# Single swaps in a nanobody against PilH

The target is the twitching motility two-component system response regulator PilH from an unclassified Massilia, or possibly one domain of it.

Target sequence: MASQKILVVDDSASQRMLVAALLTQEGHQVIMACDGEEAVRLSKSELPDLIIMDIVMPGLNGFQATRAITSDEATWHIPVILLTSKDMDSDRVWALRQGATAFMNKPLNHSALLELVNTLA

Starting nanobody, numbered sequentially along the chain: QVQLVESGGGLVQAGGSLRLSCAASGFDIELGLAAWYRQAPGKEREWVAAISVFNGVIKYADSVKGRFTISRDNAKNTVYLQMNSLKPEDTAVYYCYVFYSGAYWGQGTQVTVSA

Folding the sequences together gives this model.
Amino acid sequence: MASQKILVVDDSASQRMLVAALLTQEGHQVIMACDGEEAVRLSKSELPDLIIMDIVMPGLNGFQATRAITSDEATWHIPVILLTSKDMDSDRVWALRQGATAFMNKPLNHSALLELVNTLA
Amino acid sequence: QVQLVESGGGLVQAGGSLRLSCAASGFDIELGLAAWYRQAPGKEREWVAAISVFNGVIKYADSVKGRFTISRDNAKNTVYLQMNSLKPEDTAVYYCYVFYSGAYWGQGTQVTVSA
């Protein structure tokens, strides 16, 4: 399994650290952001291999941040996994139309997340 | 309920071709991230190819680049793996993987490449 540089974005410190711990345990380098604006900025400055992003955040939310990343010529190629506690199909289609690579419901299935990360490497 | 059914495996001579199919039910394949994995005897399951949602990114493992092609037919709700220039080291059980809200795996199809 190849080590990747992964940007984890969540305004909840506990959720952010949970995802980061899972990925670090698998040998990945993890960068963290606490909001959508920081996510967009770090995507450009750090050029991660993959972004895992919560949708519901104050200010620039996960949908808006994904659109910003996927519309920028410097970062459009970076796969984005969006996380949500909602389970509506309309949110899934909308997330994917913003350019997200995948859409995942909380609570996270840890093995499913790790398999998805491996598939996107 | 999401279901994945693989088909198209078999025995083929080195240099030959096979086309694997993964028919999905319970969701639109266009909305899923799809991949093929394989597992040779005595080895761990390894990633082979992936195709993301909405005609997005397509990626291949180095060992199969230029020989294998992953594709999707949304009308048939099916993902394909076209395998050309097959080698004995391609012998394995091939598994369809789809991520659609969660991870789903098919039961696998055997591919055997004789020298």

All structures and effects here are computed predictions, and none has been measured in a laboratory.

## 1. S52V

S52V, in the binder's CDR2, is expected to make little difference. The swap trades a small hydroxyl side chain for a branched hydrophobic one, but neither the starting design nor the mutant settles into a reliable position on the target. The starting design remains the best design so far.

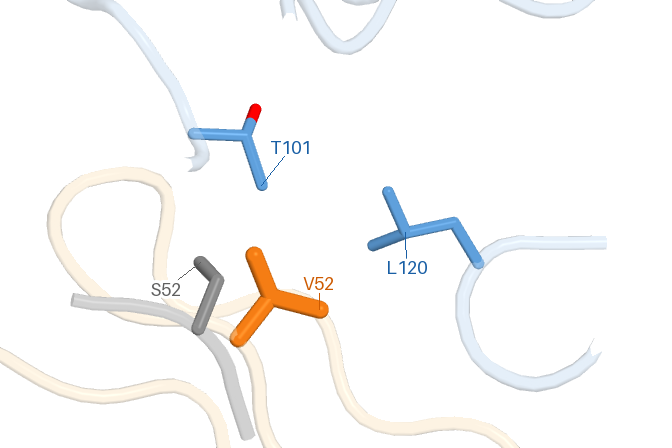
Binder swap S52V with target Thr101 and Leu120, showing the old side chain in gray, the new one in orange and target residues in blue. Here and below, any dashes link polar atoms that lie close in one sampled model; a bond that most other predictions lack is treated as absent in the text.

## 2. S101H

In CDR3, S101H is expected to hurt and is dropped. Histidine puts a bulkier ring in place of serine. Placement is uncertain with either residue, so no particular contact explains the decline.

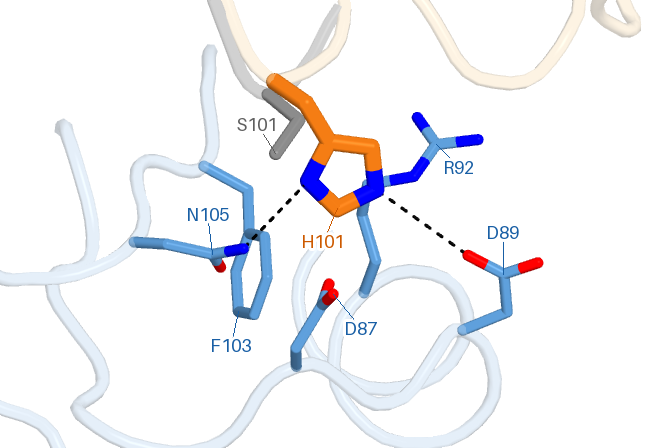
Binder swap S101H with target Asp87, Asp89, Arg92, Phe103 and Asn105.

## 3. L33A

The CDR1 swap L33A is expected to hurt. Alanine removes most of the leucine's hydrophobic surface, and the mutant still has no dependable pose from which to read contacts. Binder Leu33 stays.

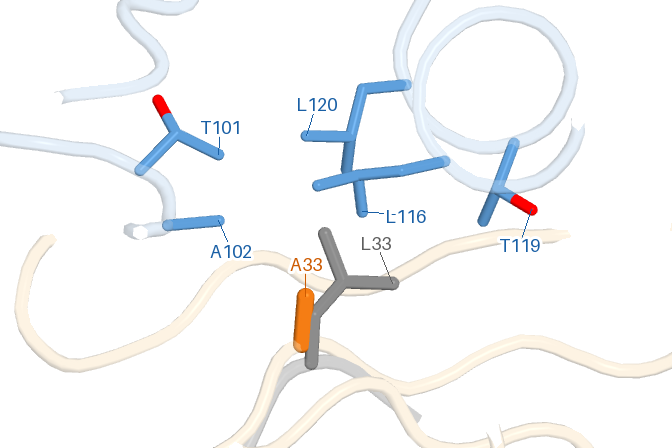
Binder swap L33A with target Thr101, Ala102, Leu116, Thr119 and Leu120.

## 4. L33F

Enlarging the same residue with L33F is also expected to hurt. Phenylalanine keeps the position hydrophobic while adding a rigid ring. The complex remains poorly defined, and the mutant is set aside.

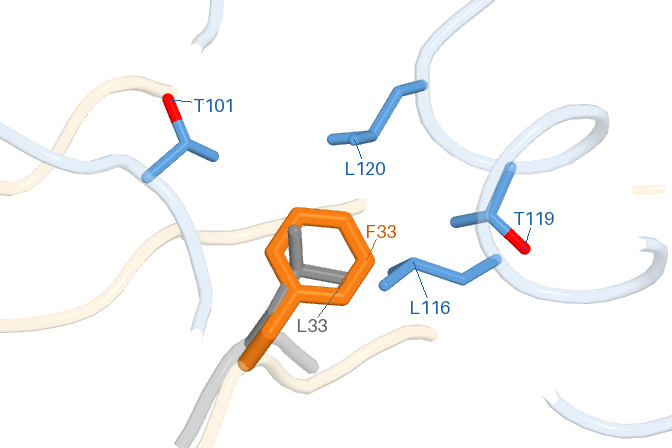
Binder swap L33F with target Thr101, Leu116, Thr119 and Leu120.

## 5. L33R

L33R is expected to hurt and is discarded. Arginine is long and positively charged, which makes it costly to bury without a partner. With no trustworthy pose, that is only a possible cause.

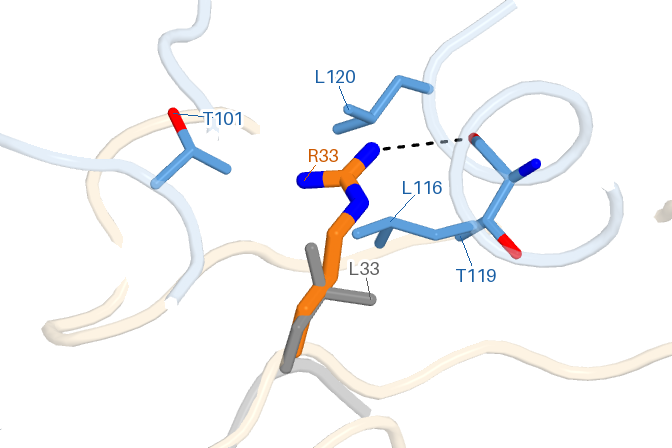
Binder swap L33R with target Thr101, Leu116, Thr119 and Leu120.

## 6. Y100D

Little change is expected from Y100D in CDR3. The original tyrosine has no contacts that can be assigned with confidence, whereas binder Asp100 lies against target Arg92 and forms a salt bridge with it. The charges are complementary, but the pairing brings no overall gain, and the swap is not kept.

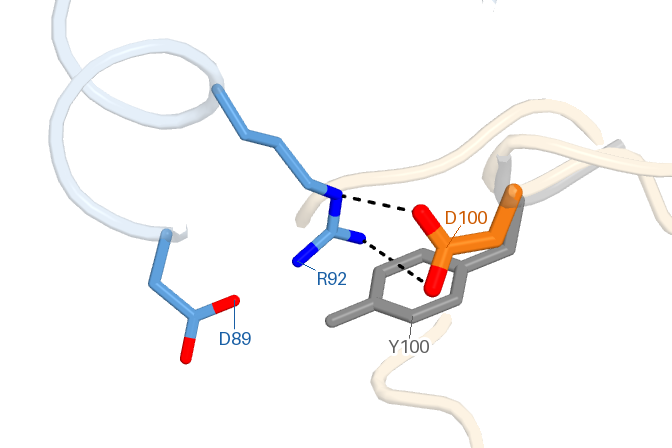
Binder swap Y100D with target Asp89 and Arg92.

## 7. F54V

F54V, in CDR2, is expected to be roughly neutral. Where the phenylalanine's placement is uncertain, the smaller binder Val54 rests on target Gly99, Ala100 and Thr101. These contacts do not lift the mutant above the starting design, so Phe54 is retained.

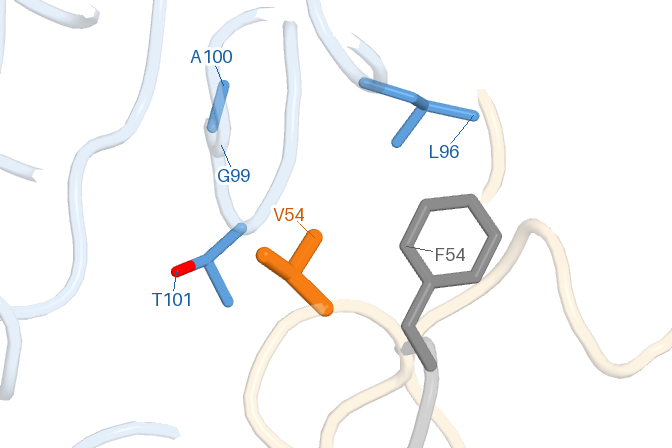
Binder swap F54V with target Leu96, Gly99, Ala100 and Thr101, with the old binder laid onto the new pose.

## 8. F99I

The CDR3 swap F99I is expected to hurt. Isoleucine preserves hydrophobic character but gives up the flat aromatic ring. Neither version docks convincingly, leaving the cause open, and the mutant is dropped.

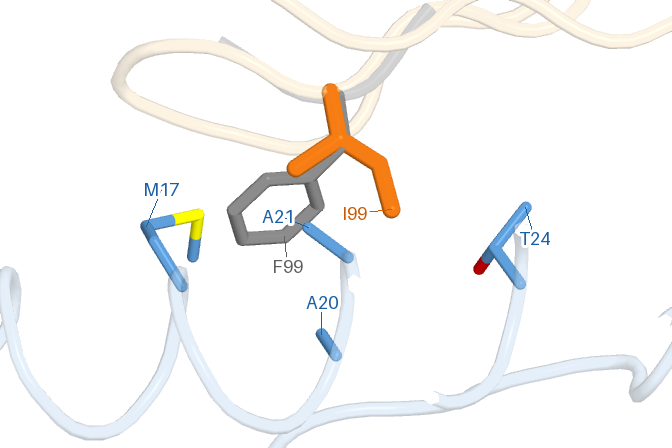
Binder swap F99I with target Met17, Ala20, Ala21 and Thr24, with the old binder superposed on the new pose.

## 9. F99G

Removing the side chain altogether with F99G is expected to hurt. Glycine offers little packing surface and makes the backbone more flexible. There are again no reliable contacts to compare, and the swap is discarded.

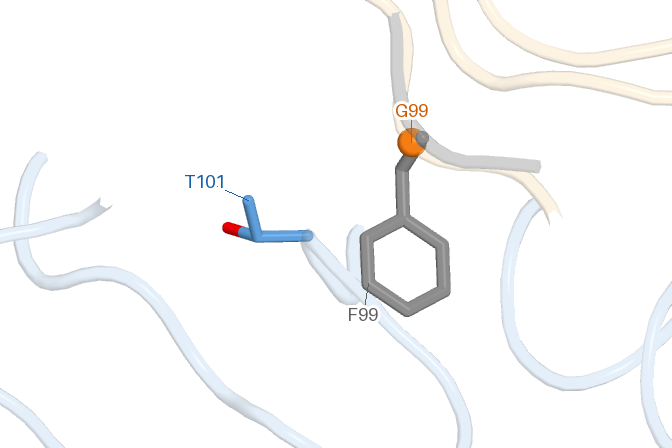
Binder swap F99G with target Thr101, with the old binder laid onto the new pose.

## 10. F99R

F99R is likewise expected to hurt and is not kept. Arginine restores bulk but adds charge, and the pose stays unresolved. Since aliphatic, minimal and charged replacements all fall short, binder position 99 may prefer an aromatic ring.

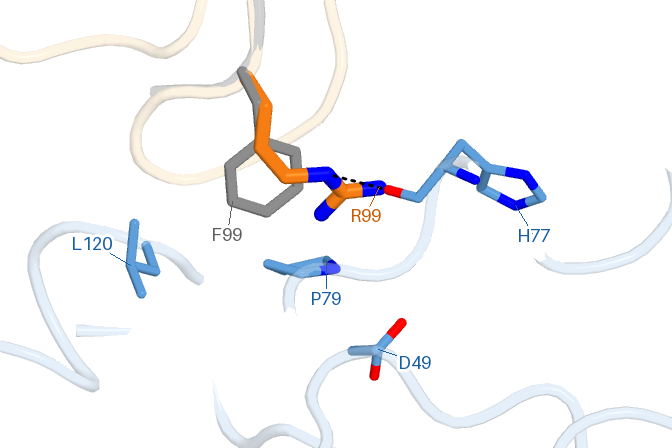
Binder swap F99R with target Asp49, His77, Pro79 and Leu120, with the old binder superposed on the new pose.

## 11. L33V

L33V is expected to help greatly, and the mutant becomes the best design so far. With leucine the binder has no settled position; now its Val33 packs against target Thr101 and Leu120 in a defined complex.

The series at this CDR1 position suggests a tight requirement for size and shape. Alanine may fill too little space, while leucine, phenylalanine and arginine may reach too far for the surfaces to meet. Valine is short and branches close to the backbone, which plausibly suits the threonine methyl group and leucine side chain facing it.

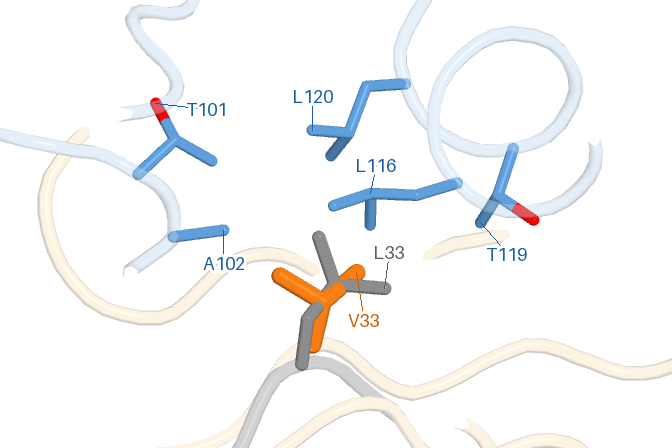
Binder swap L33V with target Thr101, Ala102, Leu116, Thr119 and Leu120.

## 12. Y100F

Added to the L33V design, Y100F is expected to have little effect. Both rings lie against target Arg92, so the tyrosine hydroxyl appears dispensable there. Elsewhere, binder Tyr97 loses its hydrogen bond to the backbone of target Leu116, without a clear overall cost. Binder Tyr100 stays.

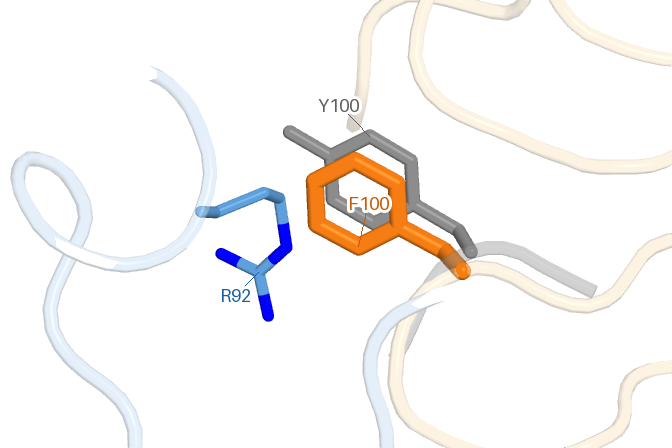
Binder swap Y100F with target Arg92.

## 13. F54L

No appreciable change is expected from F54L. Binder Phe54 packs on target Leu96 and Arg97, whereas leucine makes no lasting contact with the target. The neighboring binder Val53 meanwhile gains contact with target Leu96 and Thr101, which may offset the loss. The swap is not carried forward.

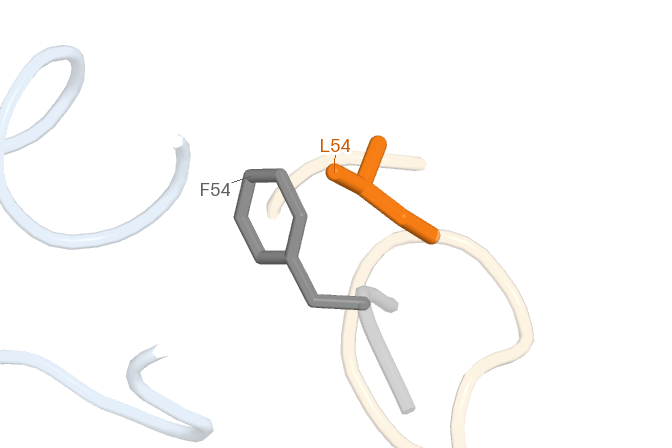
Binder swap F54L with the old binder laid onto the new pose and no target residue close enough to be drawn.

## 14. S52V

Made this time alongside L33V, S52V is expected to help, and L33V/S52V becomes the best design so far. Binder Ser52 only grazes target Thr101, while valine packs against it, probably extending the nonpolar patch around binder Val33.

The same swap is neutral in the starting design. A likely reading is that a small packing improvement only counts once the binder has a settled position on the target.

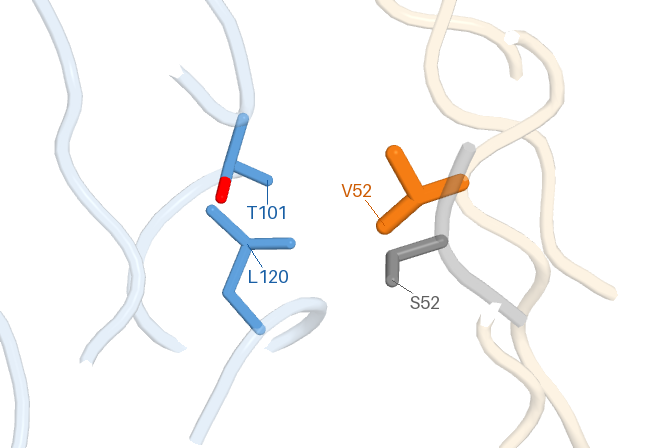
Binder swap S52V, made in the L33V design, with target Thr101 and Leu120.

## 15. A103S

A103S, in CDR3, is expected to help and is kept, making L33V/S52V/A103S the best design so far. Binder Ala103 simply packs on target Ala112. Serine preserves that contact and adds hydrogen bonds to the backbone of target Ala112 and to target Glu115. The gain probably comes from a hydroxyl that reaches polar partners on this helix while adding very little bulk.

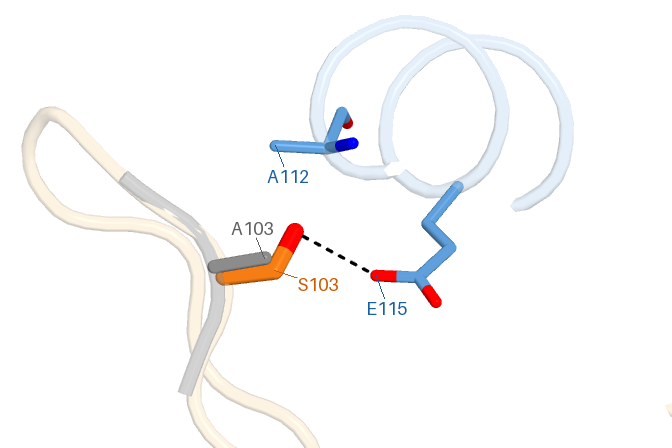
Binder swap A103S with target Ala112 and Glu115.

## 16. K59L

In CDR2, K59L is expected to hurt. Binder Lys59 hydrogen-bonds to the backbone of target Leu120, at the end of a helix. Leucine packs on the same residue, but its side chain cannot donate a hydrogen bond. The polar contact appears to be worth more than the packing that replaces it, and the lysine is retained.

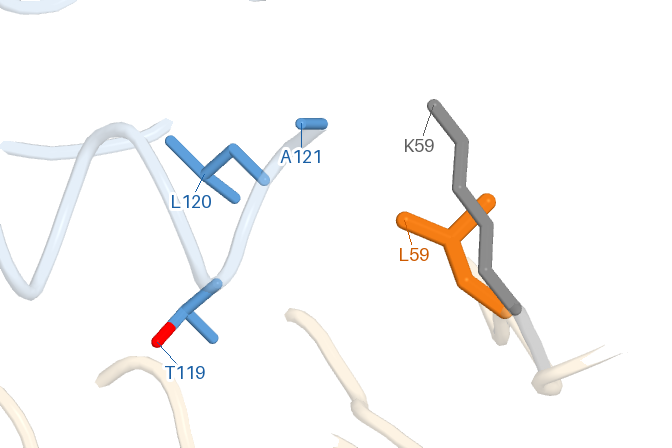
Binder swap K59L with target Thr119, Leu120 and Ala121.

## 17. S101N

S101N is expected to leave things much as they are. Binder Ser101 hydrogen-bonds to target Arg92. Asparagine instead packs on target Asn105 and hydrogen-bonds to both its backbone and its side chain. One polar partner seems to substitute for another with no net benefit, so the serine stays.

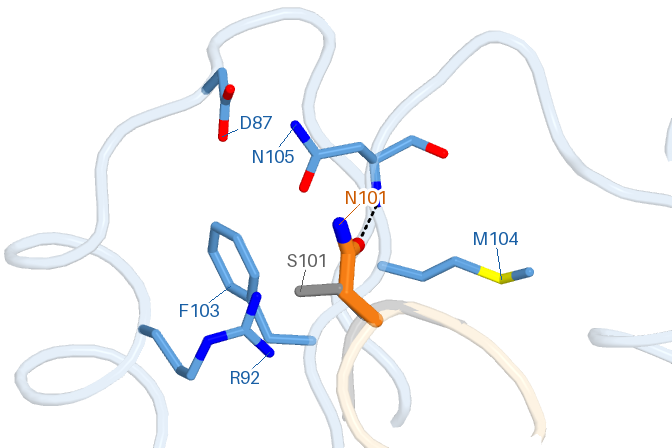
Binder swap S101N with target Asp87, Arg92, Phe103, Met104 and Asn105.

## The final design and what the predictions favor

The best design overall is L33V/S52V/A103S. It is predicted to be far better than the starting nanobody, and its interface is modelled with confidence.

Final sequence: QVQLVESGGGLVQAGGSLRLSCAASGFDIELGVAAWYRQAPGKEREWVAAIVVFNGVIKYADSVKGRFTISRDNAKNTVYLQMNSLKPEDTAVYYCYVFYSGSYWGQGTQVTVSA

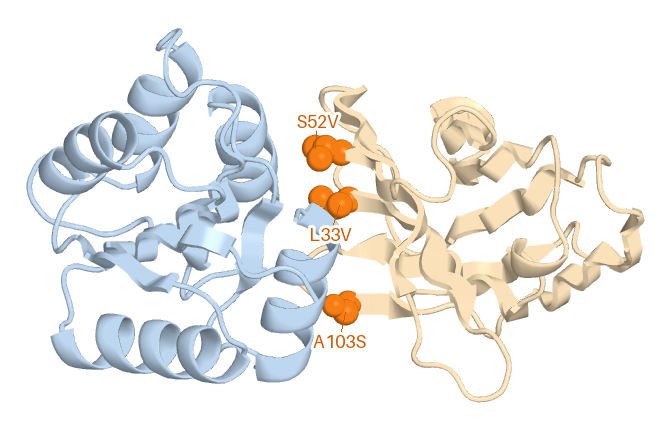
The whole final complex, with the target in pale blue, the binder in pale orange and the side chains that differ from the start as orange spheres.

The predictions favor a closely fitted hydrophobic center, built on the target's Thr101, the strand that follows it and the helix carrying Leu116 and Leu120. Binder Val33 packs on all three of these residues, and Val52 adds to the cover on target Thr101. Binder Phe99 lies on target Ala102, Met104 and Leu116. Position 33 has the largest effect and favors a compact, branched side chain over smaller, longer, aromatic or charged ones. Position 99 favors phenylalanine over isoleucine, glycine and arginine, although those swaps are tested only in the poorly placed starting design.

Along the target helix from Ala112 to Leu120, the predictions favor hydrogen-bonding side chains. Binder Ser103 reaches target Ala112 and Glu115, and Lys59 reaches the target Leu120 backbone, where a purely hydrophobic replacement is best avoided. Binder Tyr97 bonds to the target Leu116 backbone and packs on Glu115 and Thr119. The binder's framework also takes part, with Tyr37 bonding to target Asn118 and Thr119, and Trp105 to target Glu115, though neither is varied here.

The side facing the target helix from Asp89 to Arg97 appears more tolerant. Binder Leu31 packs on target Arg92, Val93 and Leu96, Phe54 on target Leu96 and Arg97, and Tyr100 on target Arg92. Smaller hydrophobic residues at binder position 54 change little, as do phenylalanine and aspartate at 100. Position 101 accepts a small polar residue, serine or asparagine, while histidine is disfavored in the starting design. New contacts on this side, even a salt bridge, bring no predicted gain; the improvements come from a better fit around target Thr101 and from hydrogen bonds to the helix at Ala112 and Glu115.